Substitutions in a nanobody designed against a DUF1214 protein

The target was the DUF1214 domain-containing protein of Flavobacterium psychroterrae.

Target sequence: MDPKSEYVISGKKLDAKYWSITAYDENGFLIKNPINKYSYNLEDVKYEADSISYKINLSGVEKKENWLPINDVKKATLIIRLYLPSEKVRDNLTVETLPTIQKVK

Starting nanobody, numbered sequentially: QVQLQESGGGLVQAGGSLKLSCTASGLTLSRSTTGWFRQIARKKREFVASISSKGGEINYLDSVKGRFIISRDDAKNTLYLQMNSLKPEDTAVYYCAARDNIPSDDIDVKIDYWGQGTQVTVSS

All structures and changes in binding described here came from computation, not measurement.

The first variant carried R99Q/S104F/K110Y in the nanobody's CDR3. R99 had grazed target I79, S104 had no steady contact, and the K110 backbone had hydrogen-bonded to target L78 and I80. In this variant, the predicted interaction with the target was weakened. The nanobody sat differently: Q99 grazed R81, F104 lay against L93 and L98, and Y110 touched I79 while pairing with I80 and L82. This slip along the target strand may have cost more than the aromatic contacts repaid. The starting design remained the incumbent, the best design so far.

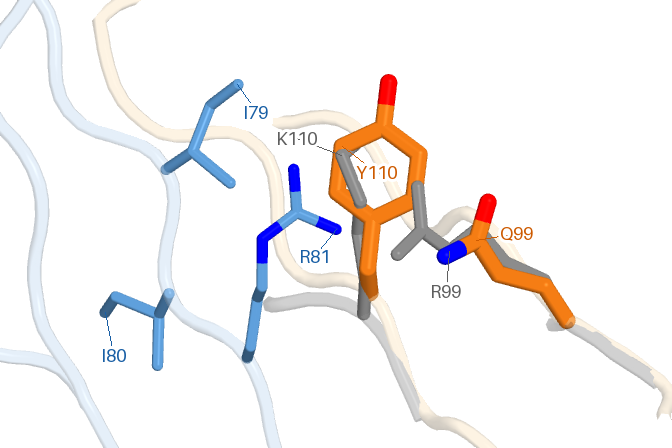
K110Y and R99Q near target I79, I80 and R81, with the old binder laid onto the new pose (old side chains gray, new ones orange, target residues blue). Only one of the repeated predictions is pictured each time, with dashes for its possible hydrogen bonds; a bond that most other predictions lack is treated as absent in the text.

Next came N101R/I107L/D112E. Nanobody N101 had no steady contact, I107 rested on target M1, Y7, A76 and L78, and D112 touched R81 while pairing with the backbone of I80 and L82. Basically, the combination pushed predicted binding downward. E112 gained a salt bridge to R81, but the pose shifted and neither R101 nor L107 held the target. Hydrophobic contacts lost there and at nanobody V109, I111 and Y113 probably outweighed the gain.

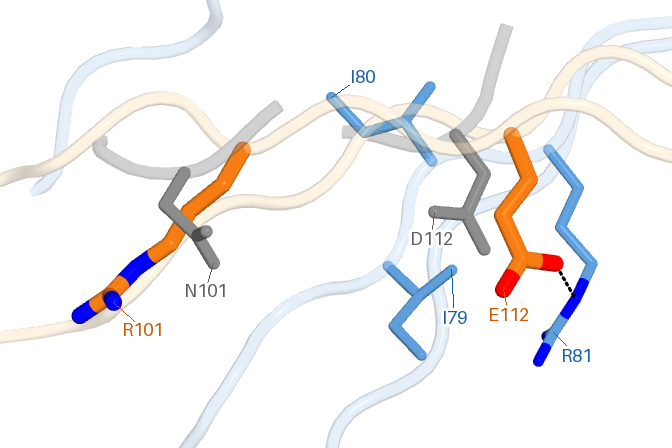
D112E and N101R, with target I79, I80 and R81.

I107V/D108E/D112N again altered I107 and D112, along with D108, which touched target T77 and made backbone hydrogen bonds to A76 and L78. Our calculations indicated that these substitutions strongly disfavored complex formation. No reliable pose emerged. A smaller hydrophobic side chain at 107 and the loss of charge beside target R81 were both plausible causes.

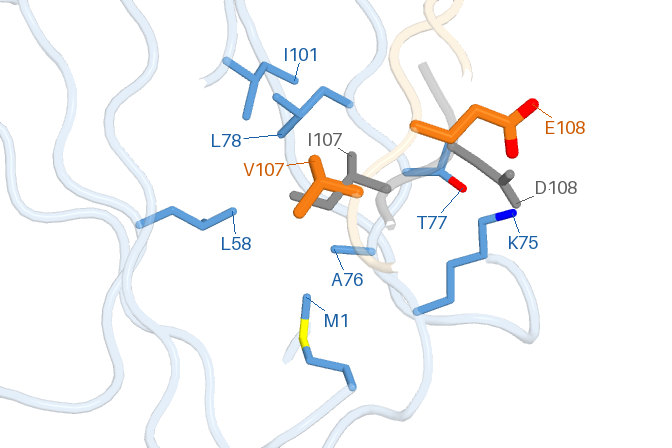
I107V and D108E, with target residues including M1, A76, T77 and L78.

D108E/K110W/D112L replaced three nanobody residues whose backbones paired with the target between A76 and L82. The modelled interaction was greatly weakened, and the nanobody could not be placed with confidence. Backbone hydrogen bonds are available to all three new residues, so their side chains may have fitted the neighboring surface poorly.

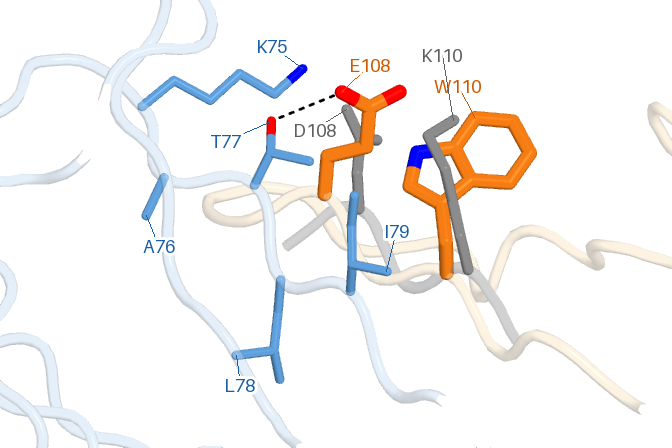
D108E and K110W beside target K75 to I79.

D108K/D112W changed the nanobody aspartates lying against target T77 and R81. The pair pushed computed binding sharply downward and left no dependable pose. Lysine could have been repelled by target K75, while tryptophan offered bulk but no negative charge to R81.

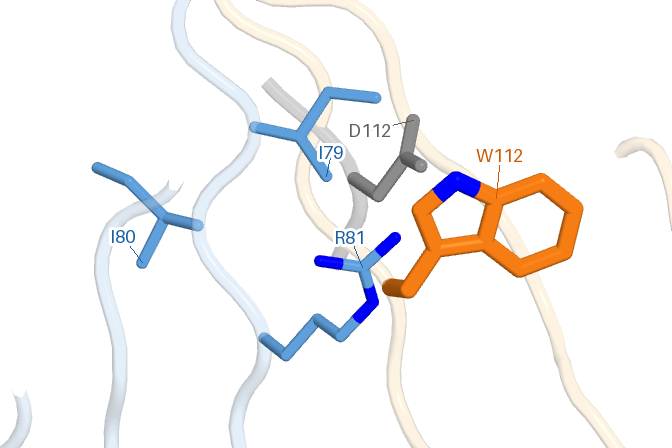
D112W beside target I79, I80 and R81.

In V109M/D112L, the residue beside target R81 changed together with V109, which had nestled against target L78 and I101. The calculations indicated that this strongly disfavored association, with no convincing pose. Methionine is less inclined than valine to form a strand, and leucine cannot complement arginine's charge, but their effects could not be separated.

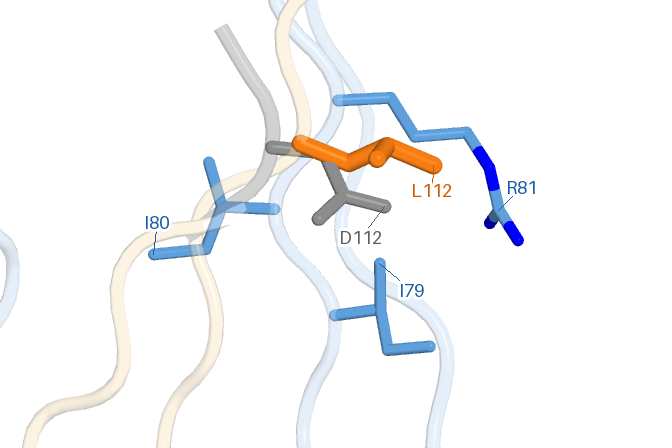
D112L beside target I79, I80 and R81.

D105W/D108I replaced one aspartate without a steady contact and another that lay against target T77. The predicted interaction was much weaker, and the placement was uncertain. Two added hydrophobic side chains may have been poorly accommodated, particularly near the polar T77.

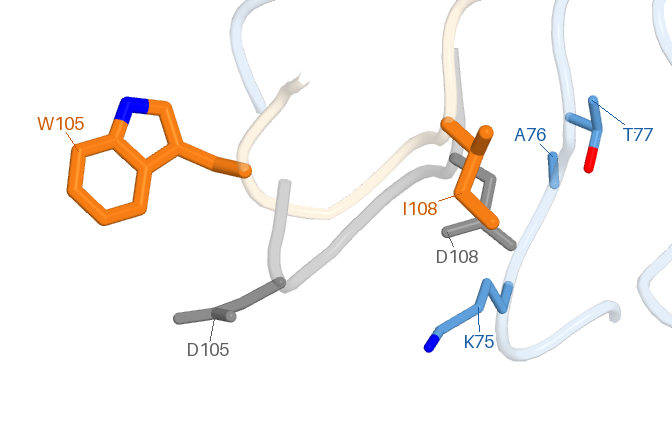
D108I and D105W, with target K75, A76 and T77.

D108N/K110Y changed two residues that together paired with the backbone of target A76, L78 and I80. These substitutions pushed predicted binding upward, and the variant became the incumbent. The backbone pairing was retained. N108 hydrogen-bonded to T77 and touched K75, while Y110 lay across T77 and I79. Alternate side chains of a strand point the same way, so the two probably covered this face together. K110Y had also appeared in the first variant, suggesting that its value depended on the accompanying changes.

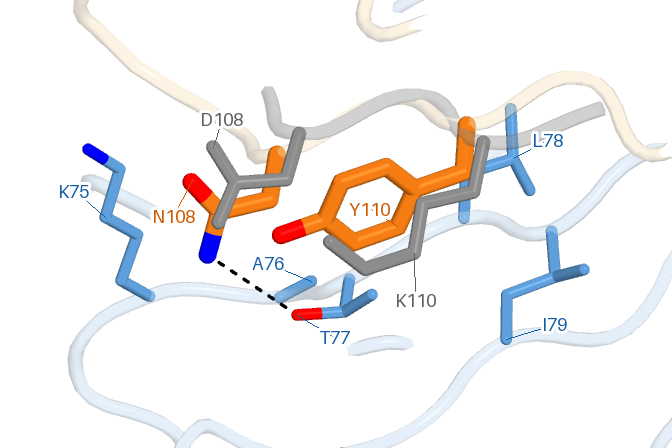
D108N and K110Y beside target K75 to I79.

N108H/Y110F altered both new residues, the asparagine bonded to target T77 and the tyrosine covering T77 and I79. Our calculations indicated that the pair strongly disfavored complex formation relative to the incumbent. Packing and backbone pairing persisted, but H108 lacked the extra hydrogen bond to T77. That loss, or removal of the tyrosine hydroxyl, may have mattered, although the contacts hardly explained so large a drop.

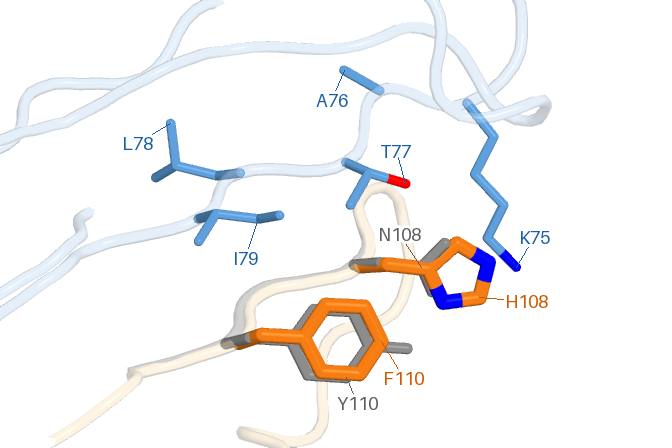
N108H and Y110F beside target K75 to I79.

The following variant was S104T/I111Y/Y113D. In the incumbent, S104 brushed target Y7 and K75, I111 rested on I80 and L82, and Y113 covered L82, L84 and L98. The computed interaction was greatly weakened, with no trustworthy pose. Aspartate would have put a charge against leucines, and tyrosine may have been too large for position 111.

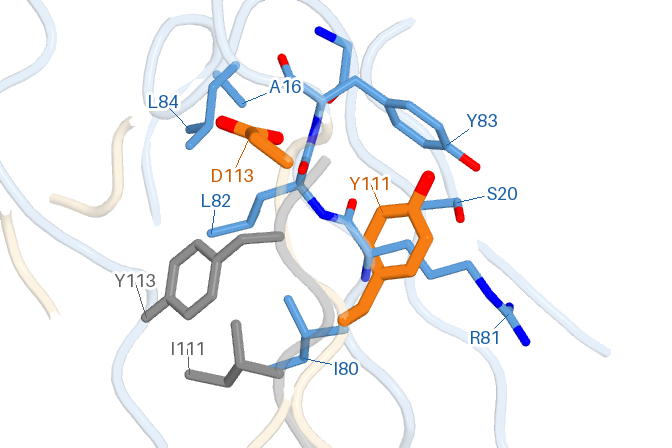
I111Y and Y113D laid onto the earlier design's pose, with target residues including I80, L82 and L84.

N108L/Y110L returned to the nanobody positions over target K75, T77 and I79. The two leucines pushed expected binding far downward, and no pose was well supported. Leucine can supply neither a side-chain hydrogen bond nor a flat ring, so hydrophobicity alone seemed insufficient on this partly polar face.

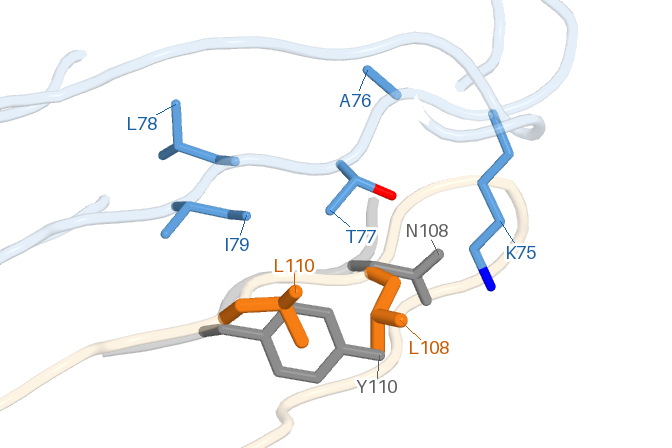
N108L and Y110L laid onto the earlier design's pose, beside target K75 to I79.

D100P/V109I/D112E involved D100, which had no steady contact, V109, against target L78 and I101, and D112, against R81. The calculations indicated that the trio strongly disfavored the complex, leaving its geometry unresolved. Two of the substitutions were conservative, but proline may have distorted the loop, or isoleucine may have crowded position 109.

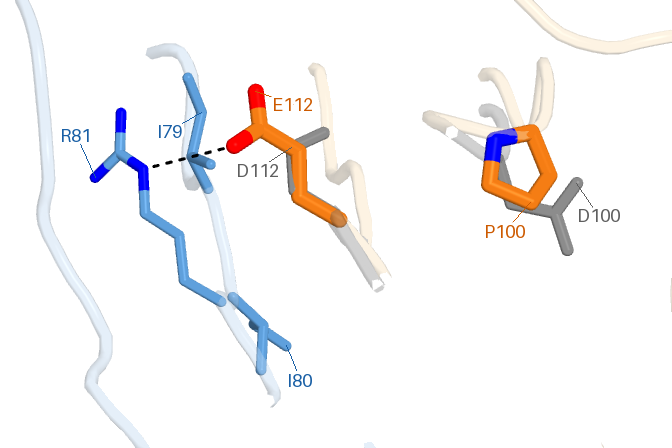
D112E and D100P, with target I79, I80 and R81.

D106Y/I111P/Y113D replaced D106, which formed a salt bridge with target K103, and the two residues covering target I80, L82, L84 and L98. The predicted interaction was severely weakened, and no credible pose was found. The variant gave up the acidic partner of K103, placed a charge by the hydrophobic patch and put proline within the paired strand. Any of these could have been responsible.

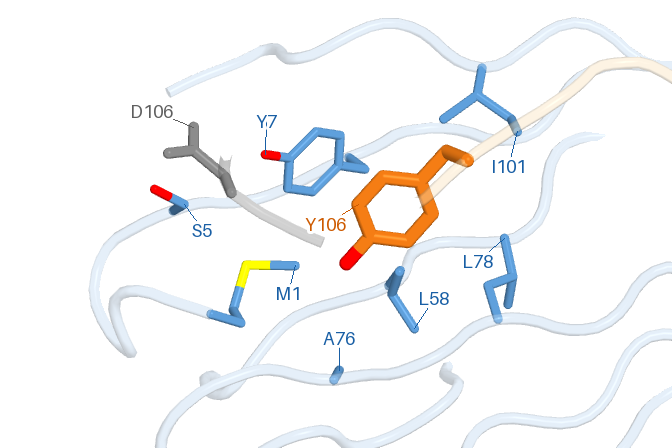
D106Y laid onto the earlier design's pose, with target residues including M1, S5 and Y7.

I107K/Y110W changed the isoleucine against target Y7 and A76 and the tyrosine over T77 and I79. This pushed modelled binding steeply downward. The pose shifted, K107 found no steady partner, and W110 touched I79 but no longer T77. Nanobody D106 lost its salt bridge, and N108 lost its hydrogen bonds to A76 and T77. A charge at a hydrophobic site may have loosened this end of the strand, though the larger ring could also have contributed.

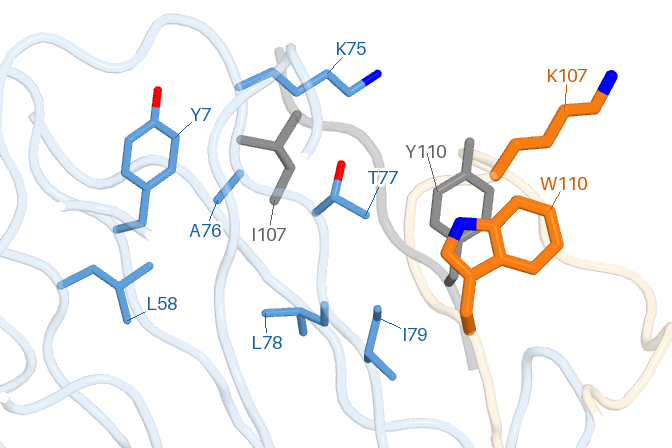
Y110W and I107K, with target residues including Y7, A76, T77 and I79.

S104F/I107L/D112E changed the serine that brushed target Y7 and K75, the isoleucine on Y7 and A76, and the aspartate against R81. Our calculations indicated that the combination favored complex formation, and it became the incumbent. F104 settled against Y7 and I101, L107 also reached L58, and E112 touched I79 and formed a salt bridge with R81. Nanobody V109 lost contact with L78, and R99 came near the like-charged R81. Fuller packing around Y7 and glutamate's longer reach probably outweighed these costs. Each substitution had appeared in a poorer variant, so none could be credited alone.

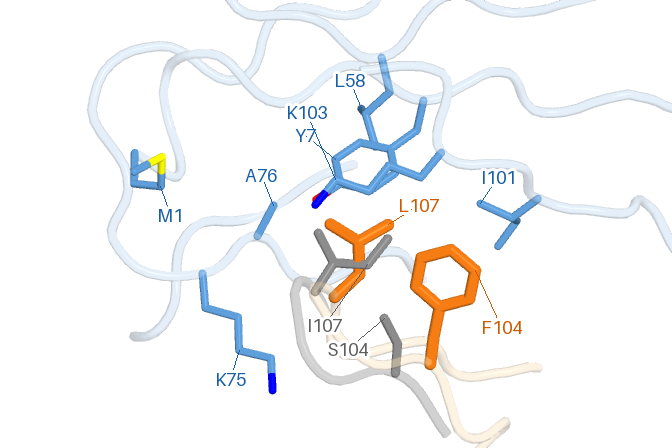
I107L and S104F, with target residues including Y7, L58, A76 and I101.

L107F/Y113T replaced the leucine against target Y7, L58 and A76 and the tyrosine on L82 and L84. In this variant, the predicted interaction was greatly weakened. F107 additionally reached M1 and L78, but T113 only grazed L82, and framework residues L4 and Q116 lost contact with target L84 and P85, respectively. Uncovering the leucine patch probably cost more than the larger residue at 107 could recover.

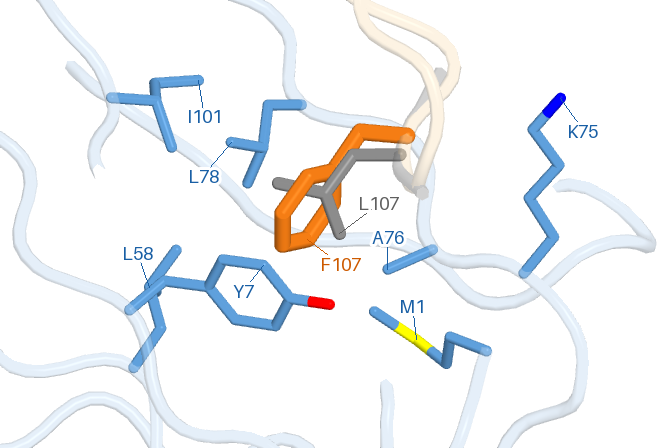
L107F, with target residues including M1, Y7, L58, A76 and L78.

The best design overall therefore carried S104F/I107L/D108N/K110Y/D112E. It had a confidently modelled interface and was predicted to bind far better than the starting nanobody.

Final sequence: QVQLQESGGGLVQAGGSLKLSCTASGLTLSRSTTGWFRQIARKKREFVASISSKGGEINYLDSVKGRFIISRDDAKNTLYLQMNSLKPEDTAVYYCAARDNIPFDDLNVYIEYWGQGTQVTVSS

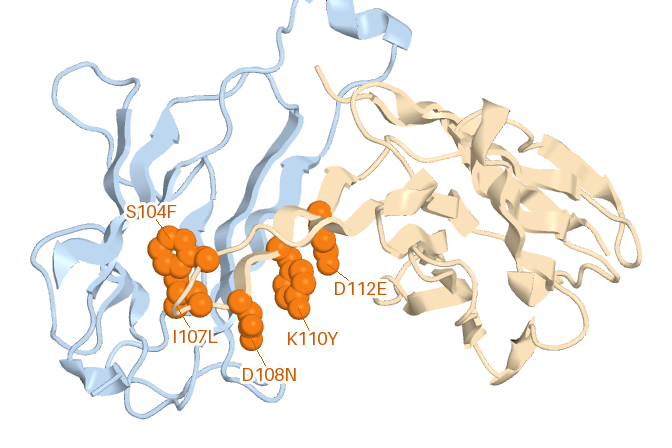
The whole final complex, with the target pale blue, the nanobody pale orange and the side chains that differ from the start as orange spheres.

The predictions favored a binder that laid an extended strand along target A76 to L84, with backbone hydrogen bonds from nanobody positions 108, 110, 112 and 114. On the face bearing target T77, I79 and R81, they favored asparagine at 108 for hydrogen bonding, tyrosine at 110 for packing, and an acidic residue at 112, glutamate in the best design. The other face called for hydrophobic side chains: L107 against target Y7, L58 and A76, V109 against I101, I111 against I80 and L98, and Y113 over L82 and L84. Nearby, nanobody F104 covered target Y7 and I101, and D106 paired with K103.

The predictions disfavored variants with a charge at 107, a small polar residue at 113, an uncharged residue at 112, a replacement other than asparagine at 108, or proline at 100 or 111. Because substitutions always came in groups, these preferences remained inferences. Added contacts were associated with better predicted binding only when the strand kept its register and both of its ends stayed packed against the target.